A phenylalanine sits on a loop of our target, and both contacting helices of the starting binder reach toward it. The target is a ricin B lectin domain-containing protein from Agaricus bisporus, and the binder is an 86-residue minibinder.

Here is the target: MLFLNFFSSTLTTIFFGAILVQAQDLAAGRYRIFNGDRSARSFPIEQPEFDAPITMSNQFADVFEQWNVTPDGNGAYLIQNVGGSARAFADPTLNTEVHAILEKQTSWLIENKGSNAPGEIKIPFQDLLWTITPGNGGDDTITLKGSDGSAVQRFVFQPVA

And here is the starting design: MSELAKKVFKQIKLLAKYIEEKISNVDLGSAVWVIRRLIKALGKSDDKNDKKLAKKLKKEFDPIVEEAEDAKEFAKMIIKLVKKLE

In silico complex, binder last:
Amino acid sequence: MLFLNFFSSTLTTIFFGAILVQAQDLAAGRYRIFNGDRSARSFPIEQPEFDAPITMSNQFADVFEQWNVTPDGNGAYLIQNVGGSARAFADPTLNTEVHAILEKQTSWLIENKGSNAPGEIKIPFQDLLWTITPGNGGDDTITLKGSDGSAVQRFVFQPVA
Amino acid sequence: MSELAKKVFKQIKLLAKYIEEKISNVDLGSAVWVIRRLIKALGKSDDKNDKKLAKKLKKEFDPIVEEAEDAKEFAKMIIKLVKKLE
């Protein structure tokens, strides 16, 4: 009777499959950052005194909707706009804006739930997530808010070849 | 003109060039956002001439926000404004 062998094989297969799906590190590289059909983009900034918004749109922006994502050495990532060279930055002690600036940066924790699954982008050790927020007369922007489970707090990193 | 004012005008020209080159489809609201923050940065200067220039720049920029029908027209209008005030 093969009942015991069937039971053991089934449990082993399910357990290994679940483990393999759950954990992925984001490789260093060039990405577009999506929520639905909209990608994150920014603007050219040449001076450290100035900043630009990070906005969400489905319009073509070439290198300005592309981001160099690199490990910071501590389990988080640096996110730098390819077109404008400015880096994603927030200082939540000042305000909740996530914006692009040349000589400052934030280390972002990226909690990707698998290669095609949306993940969260956040301040390490704080409940402060990238959240798509209505623009004031323009495209939606990114601000930091506490986790609320909503779709506007989830982002997909799509590699650029 | 101060170094800060030169930087502000250079950055406004850069934004305008970016829009005109059709590298990106930039909505008017986002472009307005950038320009208003640049004007604000100029207005926070300790230099009295910078403060006067920021006021004049804001006064002339606000009608452009209301008049421009698309980002390309907006870019042409702000280039003309910068050349007027430079």
């Amino acid at each position: 009777m093969l009942f015991l062998n069937f039971f053991s094989s089934t449990l082993t297969t399910i357990f290994f499959g679940a483990i393999l799906v759950q954990a992925q590190d984001l490789a260093a590289g060039r990405y577009r950052i999506f929520n639905g059909d909209r990608s994150a983009r920014s603007f050219p900034i040449e001076q450290p005194e100035f900043d630009a918004p990070i906005t969400m749109s489905n319009q073509f922006a070439d290198v300005f909707e592309q981001w160099n994502v690199t490990p910071d050495g501590n389990g988080a990532y640096l996110i730098q706009n390819v077109g404008g060279s400015a880096r994603a930055f927030a200082d939540p002690t000042l305000n909740t804006e996530v914006h692009a600036i040349l000589e400052k940066q934030t280390s972002w924790l990226i909690e990707n739930k698998g290669s095609n699954a949306p993940g969260e982008i956040k301040i390490p050790f704080q409940d402060l997530l990238w959240t798509i927020t209505p623009g004031n007369g323009g495209d939606d922007t990114i601000t930091l808010k506490g986790s609320d489970g909503s779709a506007v707090q989830r982002f997909v990193f799509q590699p650029v070849a | 003109m101060s170094e800060l004012a030169k930087k502000v005008f250079k950055q406004i020209k850069l934004l305008a060039k970016y829009i005109e080159e059709k590298i990106s489809n930039v909505d008017l609201g986002s472009a307005v956002w950038v320009i208003r923050r640049l004007i604000k940065a100029l207005g926070k200067s300790d230099d009295k001439n910078d403060k006067k220039l920021a006021k004049k720049l804001k006064k002339e920029f606000d009608p452009i926000v209301e008049e421009a029908e698309d980002a390309k027209e907006f870019a042409k209008m702000i280039i003309k404004l910068v050349k007027k005030l430079e």

Every structure and binding outcome here is computed, not measured.

That phenylalanine is the target's F50. Its loop also carries F43, P44 and the acidic E46, E49 and D51. The binder's first helix runs along this loop toward the target's F64, while its second extends to the target's D139. All mutations are in the binder, and each trial is compared with the running best.

We begin with L14A, on the first helix, where leucine touches the target's P44 and E46. The mutant is predicted to bind better and becomes the running best. Alanine keeps only E46, and elsewhere a salt bridge and a hydrogen bond disappear. The contacts don't explain the gain, though leucine may crowd the loop.

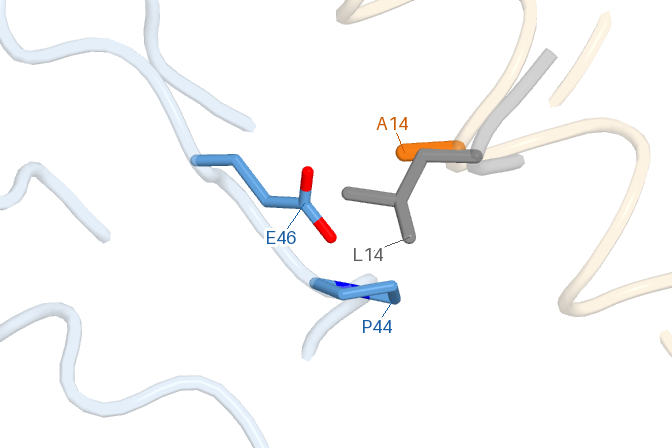
L14A beside the target's P44 and E46, with the old side chain gray, the new one orange and target residues blue. In every panel, a dashed line is a polar contact in that particular model; the text goes by what most predictions agree on, which may be fewer bonds.

Next is D27L, on the second helix. The aspartate lies against the target's G138 and D139, hydrogen-bonding to the D139 backbone despite their like charges. This variant is predicted to bind far worse. It has no reliable placement on the target, so we can only suspect that the hydrogen bond is worth more than the repulsion costs.

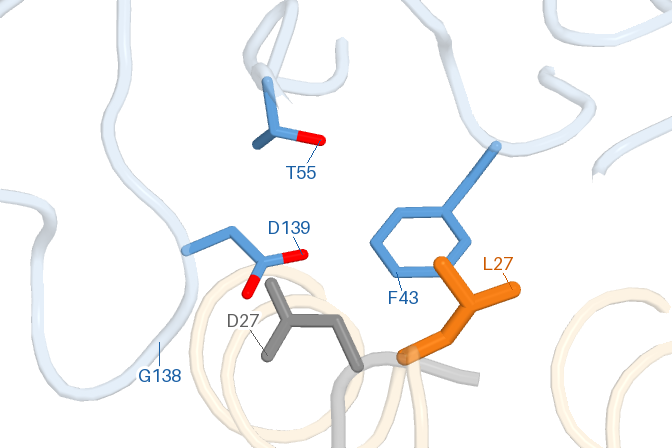
D27L, laid onto the earlier design's pose, near the target's F43, T55, G138 and D139.

L38I changes a second-helix leucine that rests on the target's F50. The prediction is better binding, and we carry it forward. Isoleucine touches the same ring, and the binder's A41 now does too. Branching closer to the backbone may let the helix settle more snugly there.

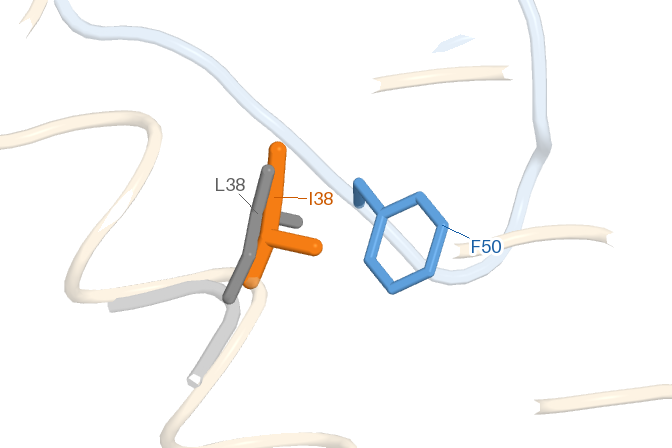
L38I beside the target's F50.

K7A+K22Y replaces two first-helix lysines. K7 touches the target's Q47, E49 and F50, forming a salt bridge with E49, while K22 only grazes the target's D62. The pair is predicted to bind better, and both join the running best. A7 keeps just Q47, but Y22 spreads across the target's F60, A61, D62 and F64. Covering that partly aromatic patch plausibly helps, although we cannot divide the credit between the mutations.

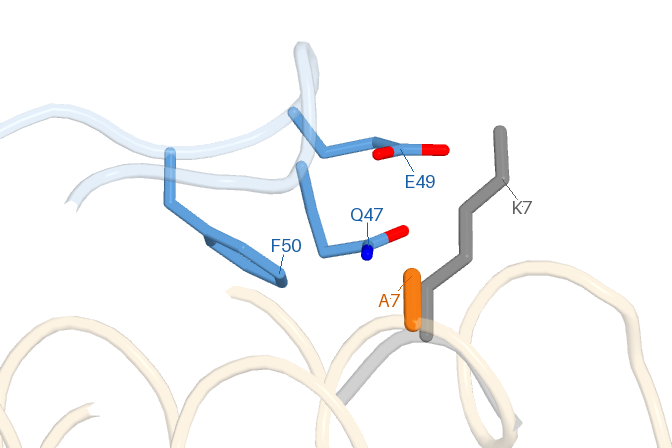
K7A beside the target's Q47, E49 and F50.

Now S30A. This second-helix serine touches the target's F43 and hydrogen-bonds to the backbone of its D139. The mutant is predicted to bind worse. Alanine still reaches F43 but has no hydroxyl, so the missing bond is the likely cost.

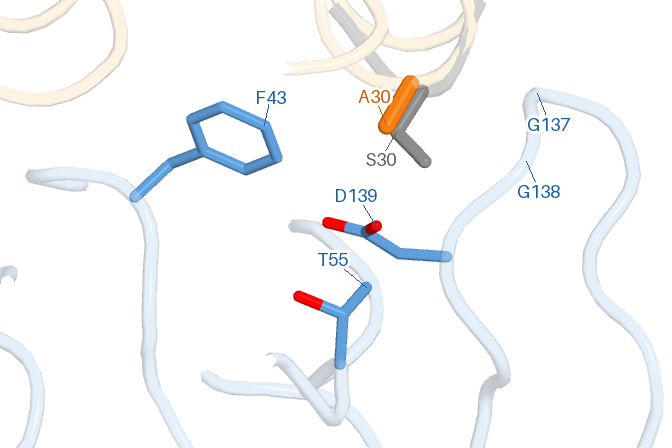
S30A near the target's F43, T55 and G137 through D139.

Q11E alters a glutamine that hydrogen-bonds to the target's backbone at P44, E46 and Q47 and lies against I45, Q47 and F50. Predicted binding is worse. Glutamate keeps everything except the P44 bond. That makes chemical sense: an amide can donate to a backbone carbonyl, and a carboxylate cannot. Negative charge may also be unwelcome beside this acidic loop.

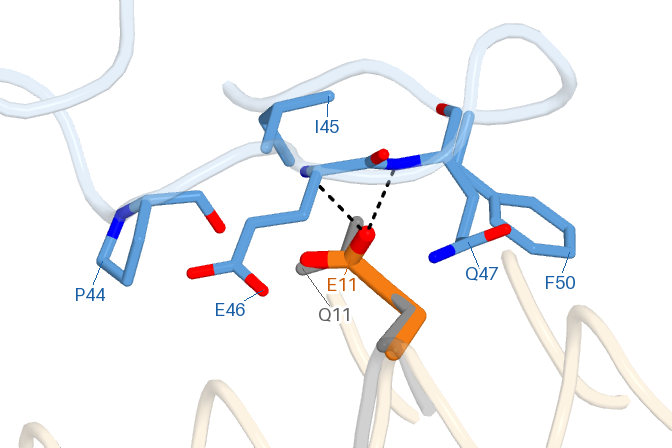
Q11E among the target's P44, I45, E46, Q47 and F50.

V8A+S30A trims the valine touching the target's F50, along with the serine contacting its F43 and D139. This design is predicted to bind worse. Each alanine keeps its phenylalanine neighbor, but the serine's hydrogen bond goes. Since S30A alone also sets the prediction back, we can say little about V8A.

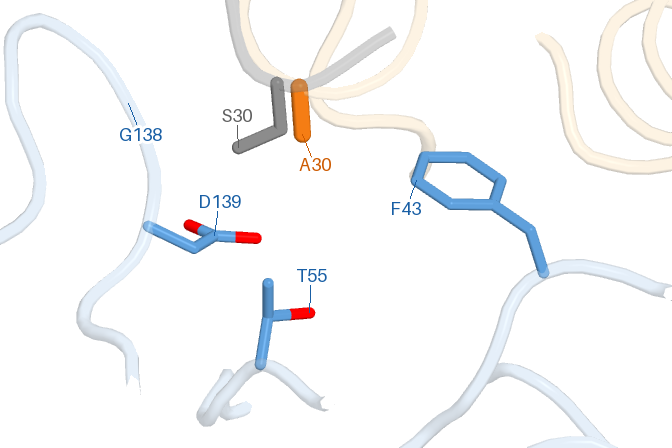
S30A near the target's F43, T55, G138 and D139.

With Q11E+Y18H, we change the backbone-bonding glutamine and a tyrosine lying against the target's F43, P44 and F64. The combination is predicted to bind far worse. E11 again lacks the P44 bond, while H18 keeps the tyrosine's neighbors. The drop exceeds that of Q11E alone, suggesting that, at least alongside E11, a smaller, more polar ring covers this hydrophobic patch poorly.

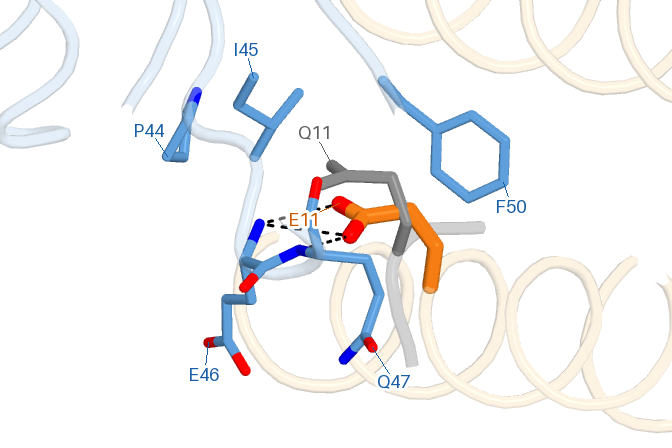
Q11E with the target's P44 through Q47 and F50.

I38L puts leucine back where isoleucine meets the target's F50. The result is predicted to bind far worse. Leucine still touches the ring, but the binder's L4 loses the target's E49, and its Q11 no longer nestles against the target's Q47. Side-chain shape here may influence how the neighboring helix sits.

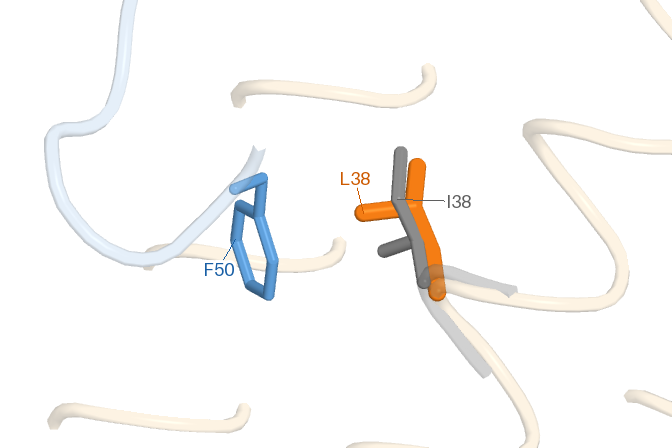
I38L beside the target's F50.

Y18Q changes only the tyrosine facing the target's F43, P44 and F64. The prediction is far worse binding. Glutamine reaches the same residues, but the binder's Y22 loses the target's F60 and A61 while gaining a hydrogen bond to D62. Taken with histidine, this suggests the patch needs a broad aromatic face.

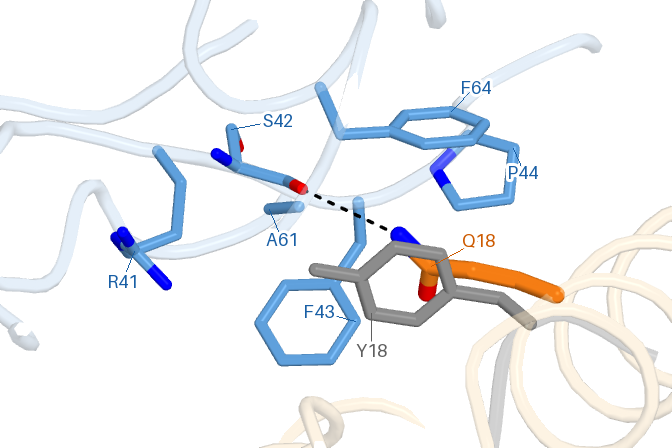
Y18Q among the target's R41 through P44, A61 and F64.

In I38A, the isoleucine against the target's F50 becomes alanine. This mutant is predicted to bind far worse. The F50 contact survives, but the binder's Q11 loses its hold on the target's Q47, hydrogen bond included. Alanine is probably too small, and given the leucine result, both bulk and shape seem to matter.

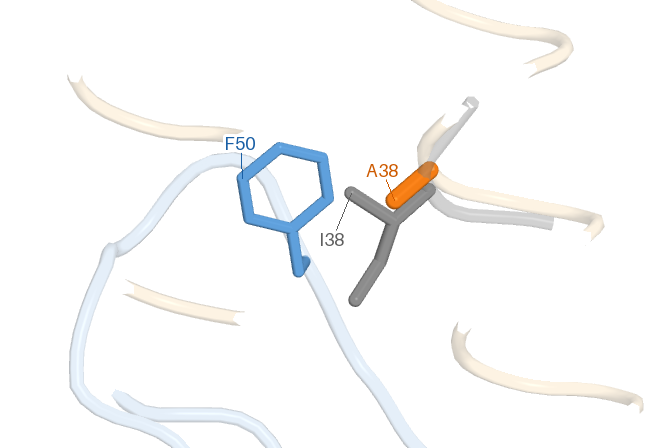
I38A beside the target's F50.

Y22L+I23N changes the tyrosine covering the target's F60, A61, D62 and F64, and a loop isoleucine touching its F43. Predicted binding is about the same, so the running best stays. L22 retains F60 and A61, and N23 makes no lasting contact. The lost contacts seem dispensable, unless the mutations offset each other.

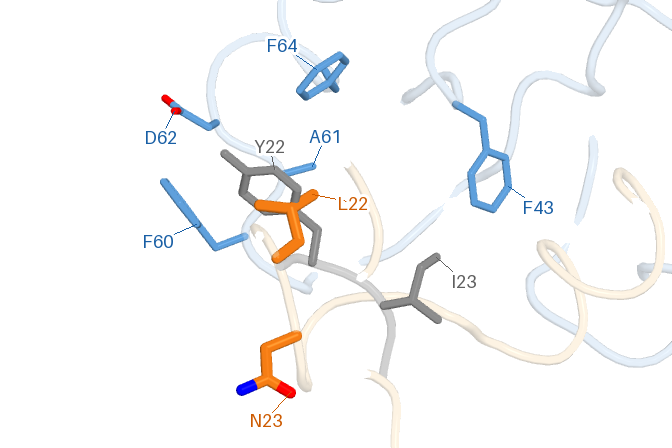
Y22L+I23N near the target's F43, F60, A61, D62 and F64.

A14L restores leucine where alanine touches the target's E46. It is predicted to bind worse. Leucine regains the target's P44, so an added contact need not be a benefit. This agrees with the first trial and suggests there is little room here.

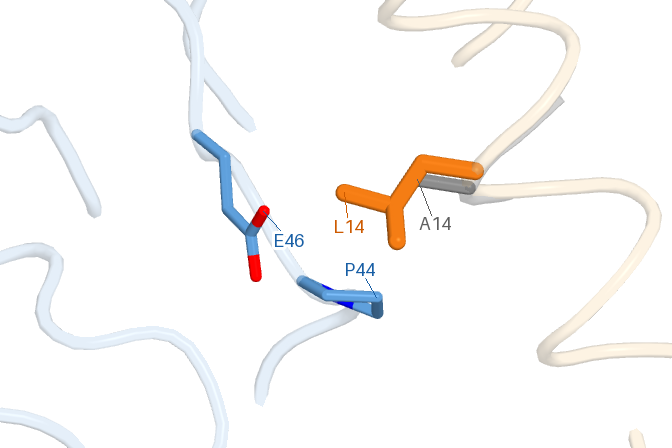
A14L beside the target's P44 and E46.

V8L lengthens the first-helix valine resting against the target's F50. The variant is predicted to bind far worse. Leucine finds no stable contact, and the binder's Q11 no longer lies snugly against the target's I45 and Q47. Presumably the longer side chain doesn't fit the valine's space and disturbs its neighbors.

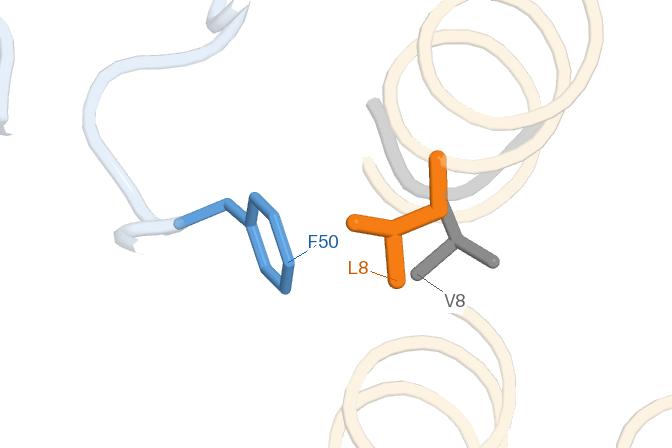
V8L beside the target's F50.

A31L enlarges a second-helix alanine touching the target's F43. Predicted binding is essentially unchanged, and we keep alanine. Leucine also touches F43, while the binder's L15 loses it, so one hydrophobic contact may simply replace another.

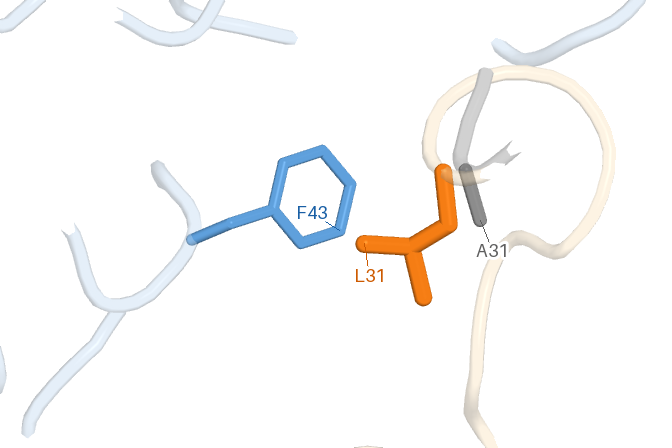
A31L beside the target's F43.

W33N replaces a tryptophan lying across the target's P53, H99 and N136. The mutant is predicted to bind about as well, and tryptophan stays. Asparagine gives up that packing and hydrogen-bonds to the N136 backbone, which may compensate.

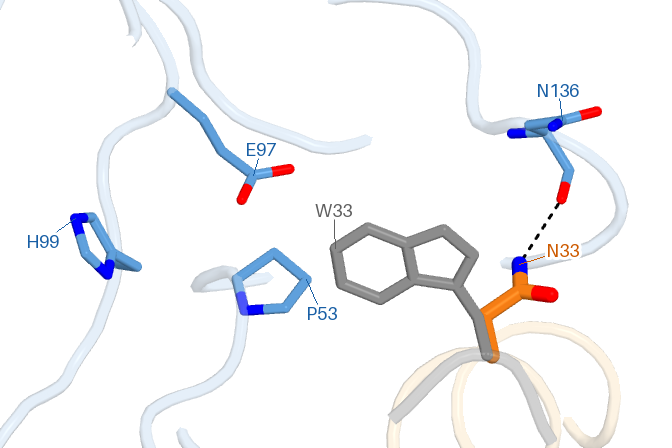
W33N near the target's P53, E97, H99 and N136.

A7Y+Q11S changes the alanine beside the target's Q47 and the glutamine bonded to that loop's backbone. The pair is predicted to bind far worse, and no trustworthy bound arrangement emerges. Serine may be too short to make the glutamine's bonds, or tyrosine may crowd the loop; this trial cannot tell us which.

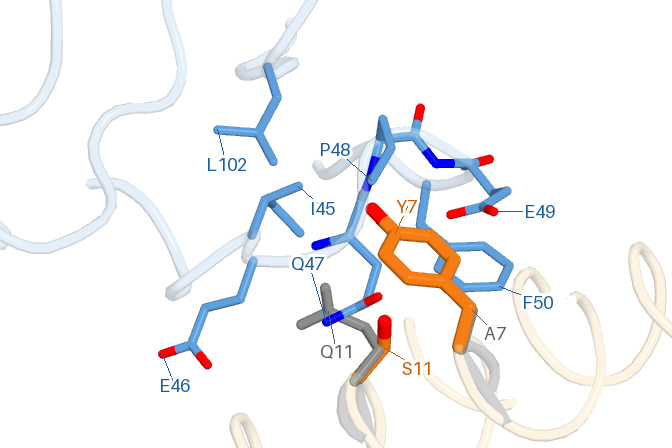
A7Y+Q11S, laid onto the earlier design's pose, near the target's I45 through F50 and L102.

R37Y replaces a second-helix arginine that forms a salt bridge with the target's D51. The prediction is worse binding. Tyrosine touches D51 and hydrogen-bonds to it, while the binder's W33 loses the target's H99 and N136. A neutral hydrogen bond is probably a poor substitute for the charge pair.

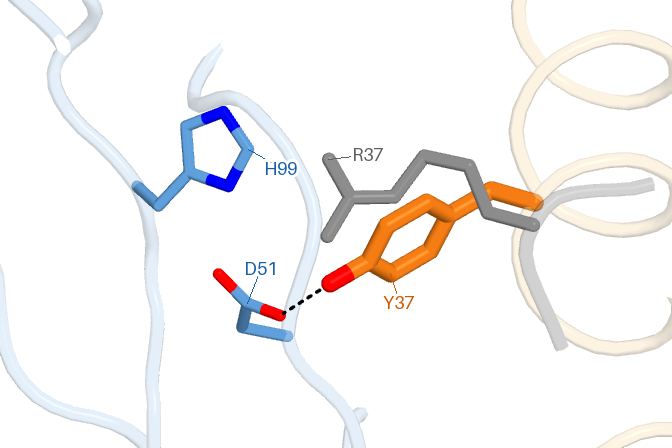
R37Y beside the target's D51 and H99.

That leaves K7A+L14A+K22Y+L38I as the overall best, predicted to bind far better than the start, with a confidently modelled interface.

Here is its sequence: MSELAKAVFKQIKALAKYIEEYISNVDLGSAVWVIRRIIKALGKSDDKNDKKLAKKLKKEFDPIVEEAEDAKEFAKMIIKLVKKLE

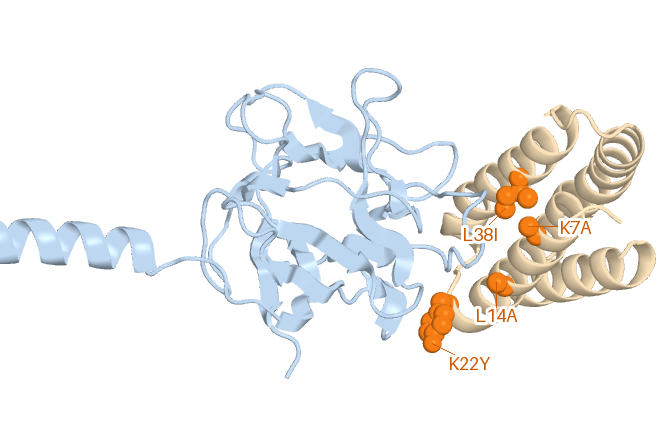
The whole final complex, with the target pale blue, the binder pale orange and side chains that differ from the start as orange spheres.

So what does this target want from a binder? Around its F50, the predictions favor closely fitting hydrophobic residues that branch near the backbone, the binder's V8 and I38. Along that loop they favor an amide at binder position 11 to bond with the backbone, and a small residue at 14. Over the target's F43, P44 and F64, they favor the broad ring of Y18.

On the binder's second helix, the favored polar anchors are D27 and S30, bonding to the target's D139 backbone, and R37, pairing with its D51. The binder's A7 and Y22 are favored together, though positions 22 and 23 tolerate a joint change, and 31 and 33 each accept a very different residue.

The predictions steer us away from leucine at binder positions 8, 14 and 38, alanine at 38, a negative charge at 11, smaller polar residues at 18, and the loss of those polar anchors.